# Designing a nanobody against the resolvase RecU

The target is the Holliday junction resolvase RecU from Hungatella.

Target sequence: MVSNKTAGSRFEKEFAGILADHWFWVHLFQENKNGQPCDVIAMKNGRAYLIDCKDCQSEIFPLSRIEENQINAMILFSMMGNAPGMFAIRFPDRKIYLLQYTKLQELQEAGFKRINETVCRTQGIPLEQWLEWSDRDAGDNRE

Starting nanobody: EVQLVESGGGVVQPGGSLRLSCVASRITFSYDNMAWYRQTPGNQRDWLATIIYEGETLYADSVKGRFTVSRDNAKNTVYLQMNSLRPEDTALYYCRDNWGLYWGQGTLVTVSS

Co-folded model of the target and the binder:
């Protein structure tokens, strides 16, 4: 059985490739002794995105897989004026969803301990839609 | 810019019903997930319900079965139907673009005997 760490590393490379194909500047952090906030930093249209990748081997993603270190890094990133950090979650059907860390905290406060694709679709955004949205000017040009 | 305007709040007795509305100023409302929140004094805003463009919904356990979110994409409007209201539902109710940073001004709901 492939470990979650090994599976996550492969997904990280695939995800970074998808973003690069859509004209993001992308850097994939590699494991090192100094610790890294998340897996991917990406930039496009003057905006930076801090993203942690979670490859889910089942139809259900347990929220316990969200690490306090990752949340703390995302909070600091957001305090610097950036969009909230996000989790990219891939399910076995290969669909990928982006959820802001703030949405995951809201779900935890509402009593969720695990989530599925329906929750990810309602509380986050499918990657394809996010890529389309990222190709537009944000803010006043969201017509 | 996106502007969100909530309405429909008011005073109602326990067990009563109210229907809140949230009108968005821009056509892009149709592509965004919209959510309802509420806030009582001294507390953070609590998420209640979300509806996506295609109509799929998700509810917090505290309101499931009593509240129903719906949308009319042609009118750029999201609704919250609140039934079986209780005094603890007294709060300022907000709608929000689920992905964006915009909040409405809020509409006050008071449930008192």
């Amino acid at each position: 059985m492939v470990s979650n760490k090994t599976a996550g590393s492969r997904f990280e490379k695939e995800f970074a490739g998808i973003l690069a194909d859509h004209w993001f500047w992308v850097h994939l952090f590699q494991e090192n002794k100094n610790g890294q906030p998340c897996d991917v930093i990406a930039m496009k249209n003057g905006r930076a995105y801090l993203i942690d990748c979670k490859d889910c081997q089942s139809e259900i993603f347990p929220l316990s897989r969200i690490e306090e270190n990752q949340i703390n890094a995302m909070i600091l990133f957001s305090m610097m004026g950036n969009a909230p950090g996000m989790f990219a979650i891939r399910f076995p059907d290969r669909k990928i969803y982006l959820l802001q860390y703030t949405k995951l905290q809201e779900l935890q406060e509402a009593g969720f301990k695990r989530i599925n694709e329906t929750v990810c679709r309602t509380q986050g955004i499918p990657l394809e839609q996010w890529l389309e949205w990222s190709d537009r000017d944000a803010g006043d040009n969201r017509e | 810019e996106v502007q969100l305007v909530e309405s429909g709040g008011g005073v109602v007795q326990p067990g009563g019903s109210l229907r809140l509305s949230c009108v968005a100023s821009r056509i892009t409302f149709s592509y965004d997930n919209m959510a309802w929140y509420r806030q009582t004094p001294g507390n953070q805003r609590d998420w209640l319900a979300t509806i996506i463009y295609e109509g799929e919904t998700l509810y917090a356990d505290s309101v499931k079965g009593r509240f129903t979110v719906s949308r009319d994409n042609a009118k750029n409007t999201v609704y919250l139907q609140m039934n079986s209201l209780r005094p603890e539902d007294t709060a300022l109710y907000y709608c929000r673009d689920n992905w964006g940073l915009y909040w409405g001004q809020g509409t006050l709901v008071t449930v008192s005997s």

All structures and binding effects here are computed, and it would take experiments to confirm them.

## CDR3 and the start of CDR1

Q: What does Asp97Asn do in the nanobody's CDR3 (numbering sequentially along each chain)?

A: Predicted binding is about the same, so the starting design remains the template, the best design so far. Neither side chain holds a steady target contact. Nearby, binder Arg96 escapes the like charge of target Lys103, while binder Asn98 and Trp99 lose contacts with target Thr122 and Gly124, respectively. These shifts may offset each other.

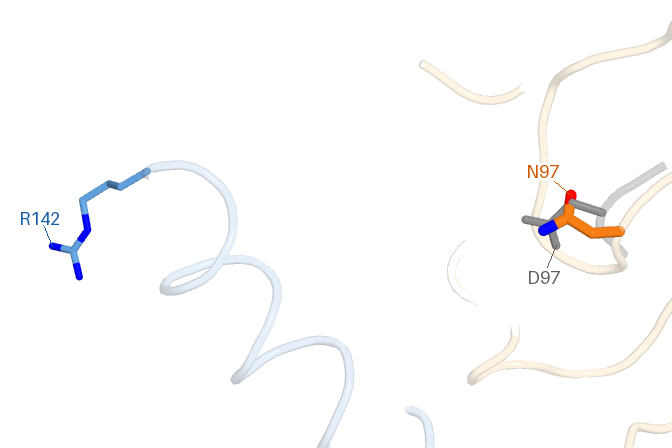
Asp97Asn near target Arg142, with the old side chain gray, the new one orange and target residues blue. Only one of the repeated predictions is pictured each time, with dashes for its possible hydrogen bonds; a bond that most other predictions lack is treated as absent in the text.

Q: How does Arg26Lys in CDR1 fare?

A: The modelled interaction hardly changes, and the template stays. Arginine only grazes target Arg142 and Glu143, and lysine finds no lasting partner, so little seems to depend on this position. Binder Asn98 again loses its hydrogen bond to the backbone of target Thr122, at no evident cost.

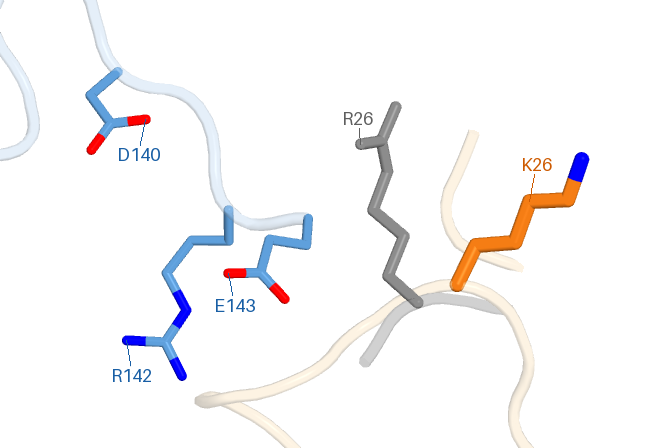
Arg26Lys with target Asp140, Arg142 and Glu143.

Q: What follows from Trp99Ala in CDR3?

A: The mutant is a poorer predicted binder and is dropped. Tryptophan nestles against target Met86, Leu98, Gln100, Gly124, Ile125, Trp130 and Trp133, a largely hydrophobic patch. With alanine, no reliable binding arrangement emerges, probably because a methyl group cannot cover the surface that the broad indole ring buries.

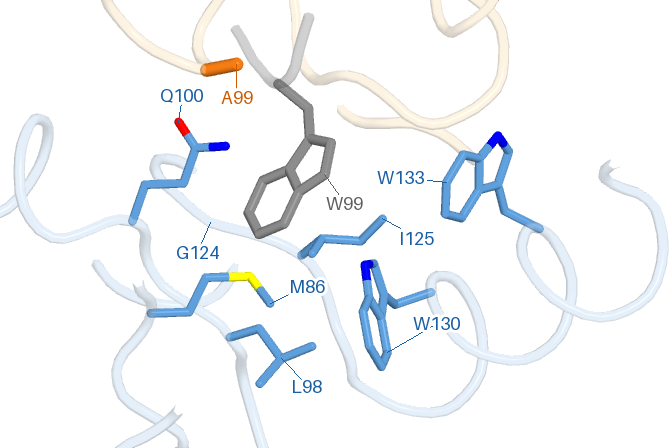
Trp99Ala with target Met86, Leu98, Gln100, Gly124, Ile125, Trp130 and Trp133.

Q: What if Thr28Pro in CDR1, Glu56Asn in CDR2 and Asn98Leu in CDR3 come together?

A: The combination is expected to hurt and is not kept. In the template, Thr28 rests against target Arg142, Glu56 forms a salt bridge with target Arg121, and Asn98 hydrogen-bonds to target Lys103 and Thr122. The mutant cannot be placed with confidence. Lost charge, lost polar groups or a stiffer loop could each contribute.

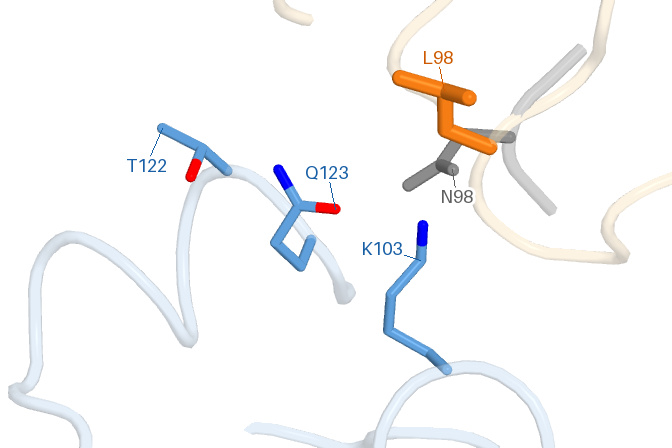
Asn98Leu with target Lys103, Thr122 and Gln123.

## The loops around target Arg121 and Thr122

Q: What is the effect of Ile52Thr in CDR2?

A: The modelled interaction gets stronger, and this mutant becomes the template. Isoleucine lies against target Arg121 and Thr122, whereas threonine keeps only Thr122. The lost contact does not explain the gain, though a smaller, more polar side chain may suit this polar surface better.

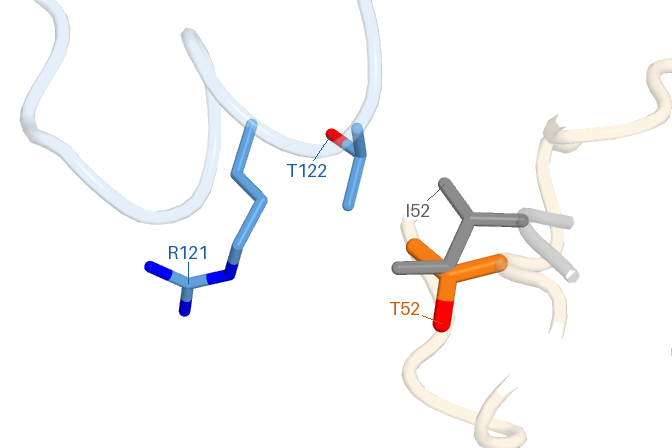
Ile52Thr with target Arg121 and Thr122.

Q: And Asn98Thr, back in CDR3?

A: Predicted binding holds roughly level, leaving the template unchanged. Asparagine hydrogen-bonds to target Lys103 and the backbone of Thr122 and Gln123, while threonine merely brushes target Gln100, Lys103 and Thr122. Those bonds apparently add little overall, perhaps because polar groups give up bonds with water to form them.

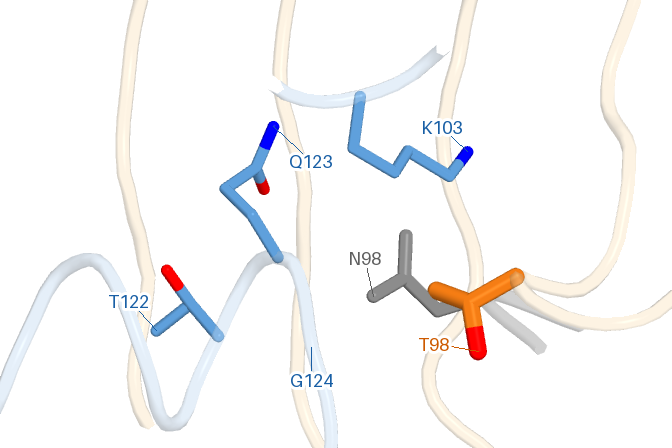
Asn98Thr with target Lys103, Thr122, Gln123 and Gly124.

Q: Where does Tyr31Glu in CDR1 lead?

A: This mutant is predicted to bind much more tightly and takes over as the template. Tyrosine only skims target Gln129, but with glutamate the binder's backbone hydrogen-bonds to that residue. Since any amino acid has a backbone, the side chain may act by letting the loop settle differently. Its negative charge could also suit nearby target Arg136.

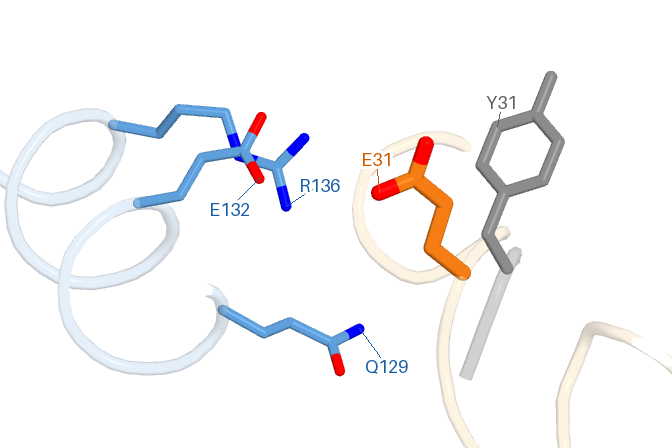
Tyr31Glu with target Gln129, Glu132 and Arg136.

Q: What happens with Asn33His, further along CDR1?

A: The modelled interaction gets far weaker, so Asn33 stays. Its compact amide hydrogen-bonds to the backbone of target Arg121 and Thr122, and histidine yields no dependable model of the complex. Bonds to a backbone demand precise geometry, which the larger ring probably cannot match.

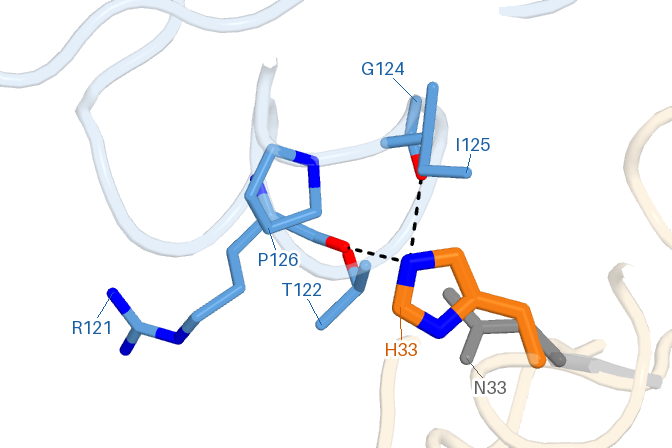
Asn33His with target Arg121, Thr122, Gly124, Ile125 and Pro126.

Q: How about Glu56Lys in CDR2?

A: It makes a much poorer predicted binder and is set aside. Glutamate pairs with target Arg121, hydrogen-bonds to Thr118 and leans on Thr122. The mutant's placement is uncertain, but lysine would plausibly turn the attraction to Arg121 into repulsion.

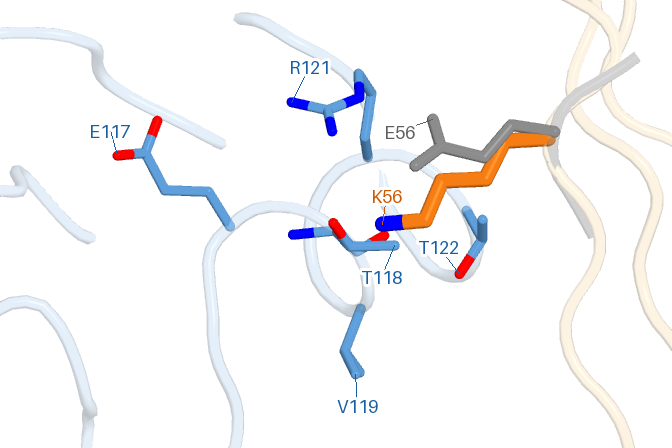
Glu56Lys laid onto the template's pose, with target Glu117, Thr118, Val119, Arg121 and Thr122.

Q: What comes of Thr28Glu in CDR1?

A: The mutation is expected to hurt, and the template keeps threonine. By this stage Thr28 has no steady target contact, and glutamate gains none, so the contacts leave the loss unexplained.

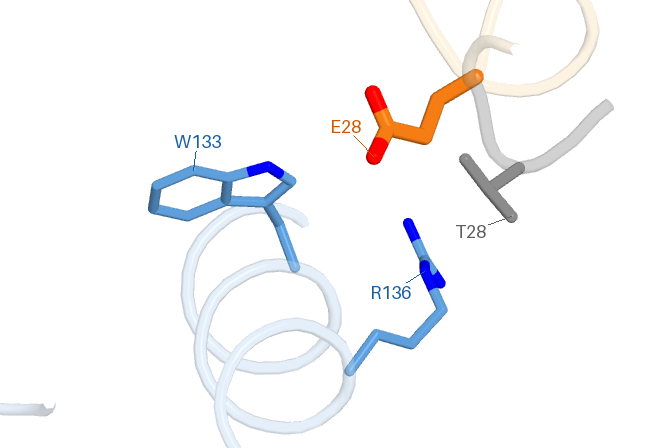
Thr28Glu with target Trp133 and Arg136, the old binder laid onto the new pose.

Q: What does Thr50Gln do in CDR2?

A: The mutant is predicted to bind far more weakly and is discarded. Threonine fits against target Thr122 and hydrogen-bonds to Gln123. Glutamine can also form hydrogen bonds, yet gives no trustworthy pose, suggesting that it is too long for the space.

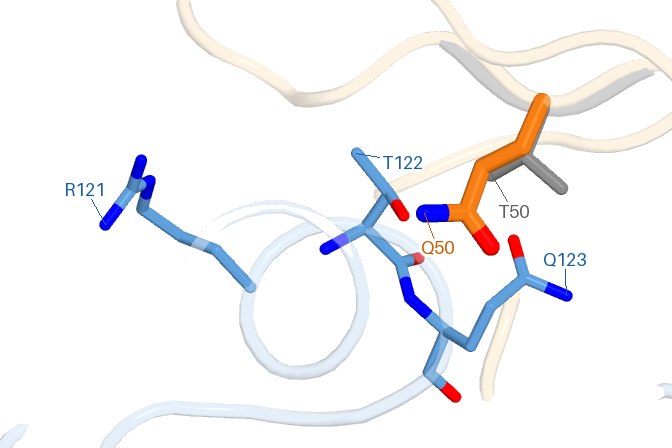
Thr50Gln laid onto the template's pose, with target Arg121, Thr122 and Gln123.

Q: How do Asn33Lys in CDR1 and Thr50Tyr and Thr52Ser in CDR2 fare together?

A: The modelled interaction gets much weaker, and none is retained. All three original residues meet target Thr122, and the mutant has no convincing fit. Crowding at positions 33 and 50 would agree with the earlier single mutants, but the blame cannot be divided, and serine's effect is unknown.

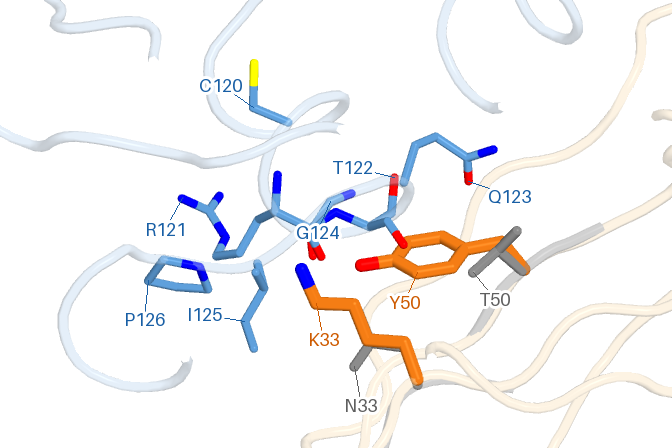
Asn33Lys and Thr50Tyr laid onto the template's pose, with target residues Cys120 through Pro126.

Q: What about Asp32Glu in CDR1 with Thr57Ser and Leu58Tyr in CDR2?

A: Together they are expected to hurt badly, so the template stands. Asp32 and Thr57 make only glancing contact with target Trp133 and Thr122, respectively, while Leu58 sits against target Phe112, Val119, Thr122 and Gln123. The mutant's pose is unresolved. A bulky tyrosine at that well-packed site is a plausible cause, though it is not tested alone.

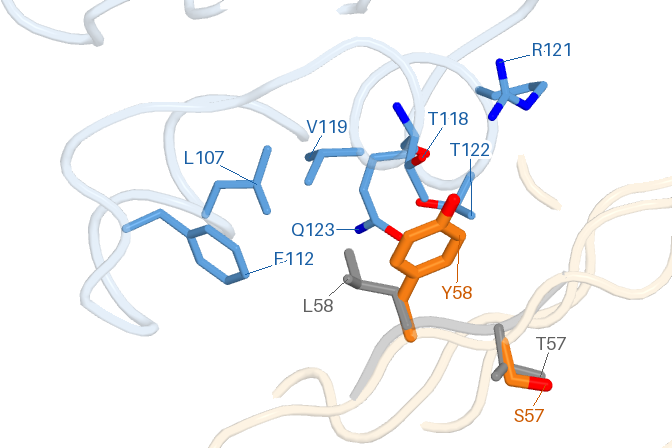
Leu58Tyr and Thr57Ser laid onto the template's pose, with target Leu107, Phe112, Thr118, Val119, Arg121, Thr122 and Gln123.

## The edges of CDR2 and CDR3

Q: What results from Tyr53Arg in CDR2?

A: The mutant is a better predicted binder and becomes the template. Tyrosine has no steady partner, whereas arginine lies along target Gln129 and forms a salt bridge with Glu132. Binder Asp32 also settles against target Trp133. Arginine's reach and positive charge likely let it engage this helix.

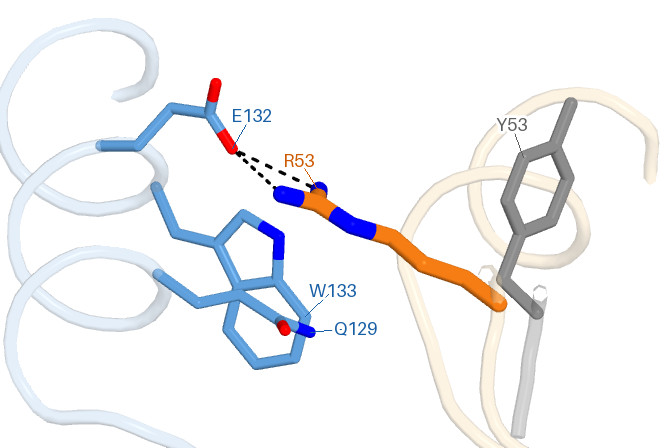
Tyr53Arg with target Gln129, Glu132 and Trp133.

Q: And Glu54Asp in CDR2, combined with Gly100Ala and Leu101Gly in CDR3?

A: The modelled interaction gets stronger, and all three are carried forward. None of the new residues touches the target steadily, and Glu54 only grazes target Gln129 beforehand. Elsewhere, binder Arg96 gains a salt bridge with target Glu106, and binder Asn98 bonds to target Lys103 through its side chain instead of its backbone. Against that, binder Glu31 nears the like-charged target Glu132, and binder Asp32 leaves target Trp133. The benefit may come from altered loop shape, but no single mutation can claim it.

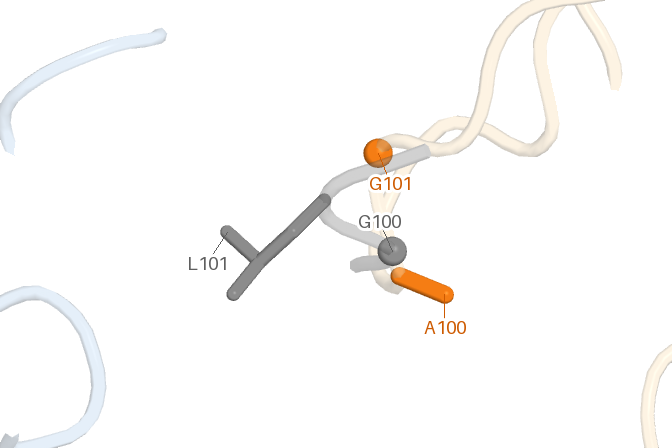
Leu101Gly and Gly100Ala, with no target residue close enough to be drawn.

## The whole interface

The best design combines Tyr31Glu, Ile52Thr, Tyr53Arg, Glu54Asp, Gly100Ala and Leu101Gly. It is predicted to bind far more tightly than the starting nanobody, and its interface is modelled with confidence.

Final nanobody: EVQLVESGGGVVQPGGSLRLSCVASRITFSEDNMAWYRQTPGNQRDWLATITRDGETLYADSVKGRFTVSRDNAKNTVYLQMNSLRPEDTALYYCRDNWAGYWGQGTLVTVSS

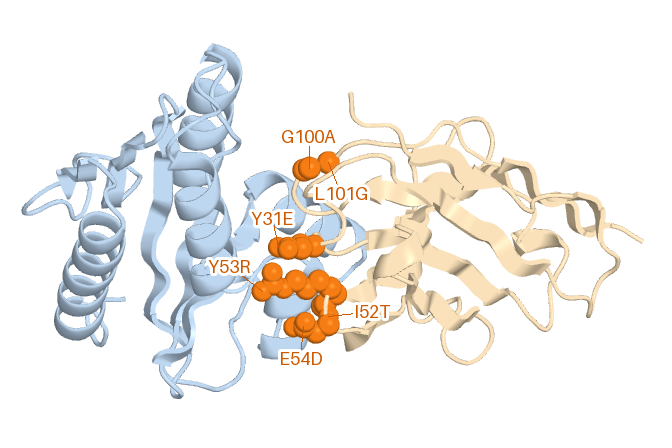
The final complex, with the target pale blue, the binder pale orange and side chains that differ from the start as orange spheres.

Q: What does this target want from a binder?

A: The predictions favor a large aromatic side chain, Trp99, on the target's hydrophobic patch, and compact polar residues, Asn33, Thr50 and Thr52, around target Thr122. Binder Leu58 packs beside them, while framework Trp47 covers target Phe112 and Gln123, and framework Tyr37 hydrogen-bonds to target Lys103 and Glu106.

They also favor complementary charges around this center. In the final model, binder Glu31, Arg53, Glu56 and Arg96 pair with target Arg136, Glu132, Arg121 and Glu106, respectively. Binder positions 26, 97 and 98 tolerate the conservative single mutations tried. The changes to avoid, by these predictions, are shrinking Trp99, enlarging residue 33 or 50, putting a positive charge at 56 and placing glutamate at 28.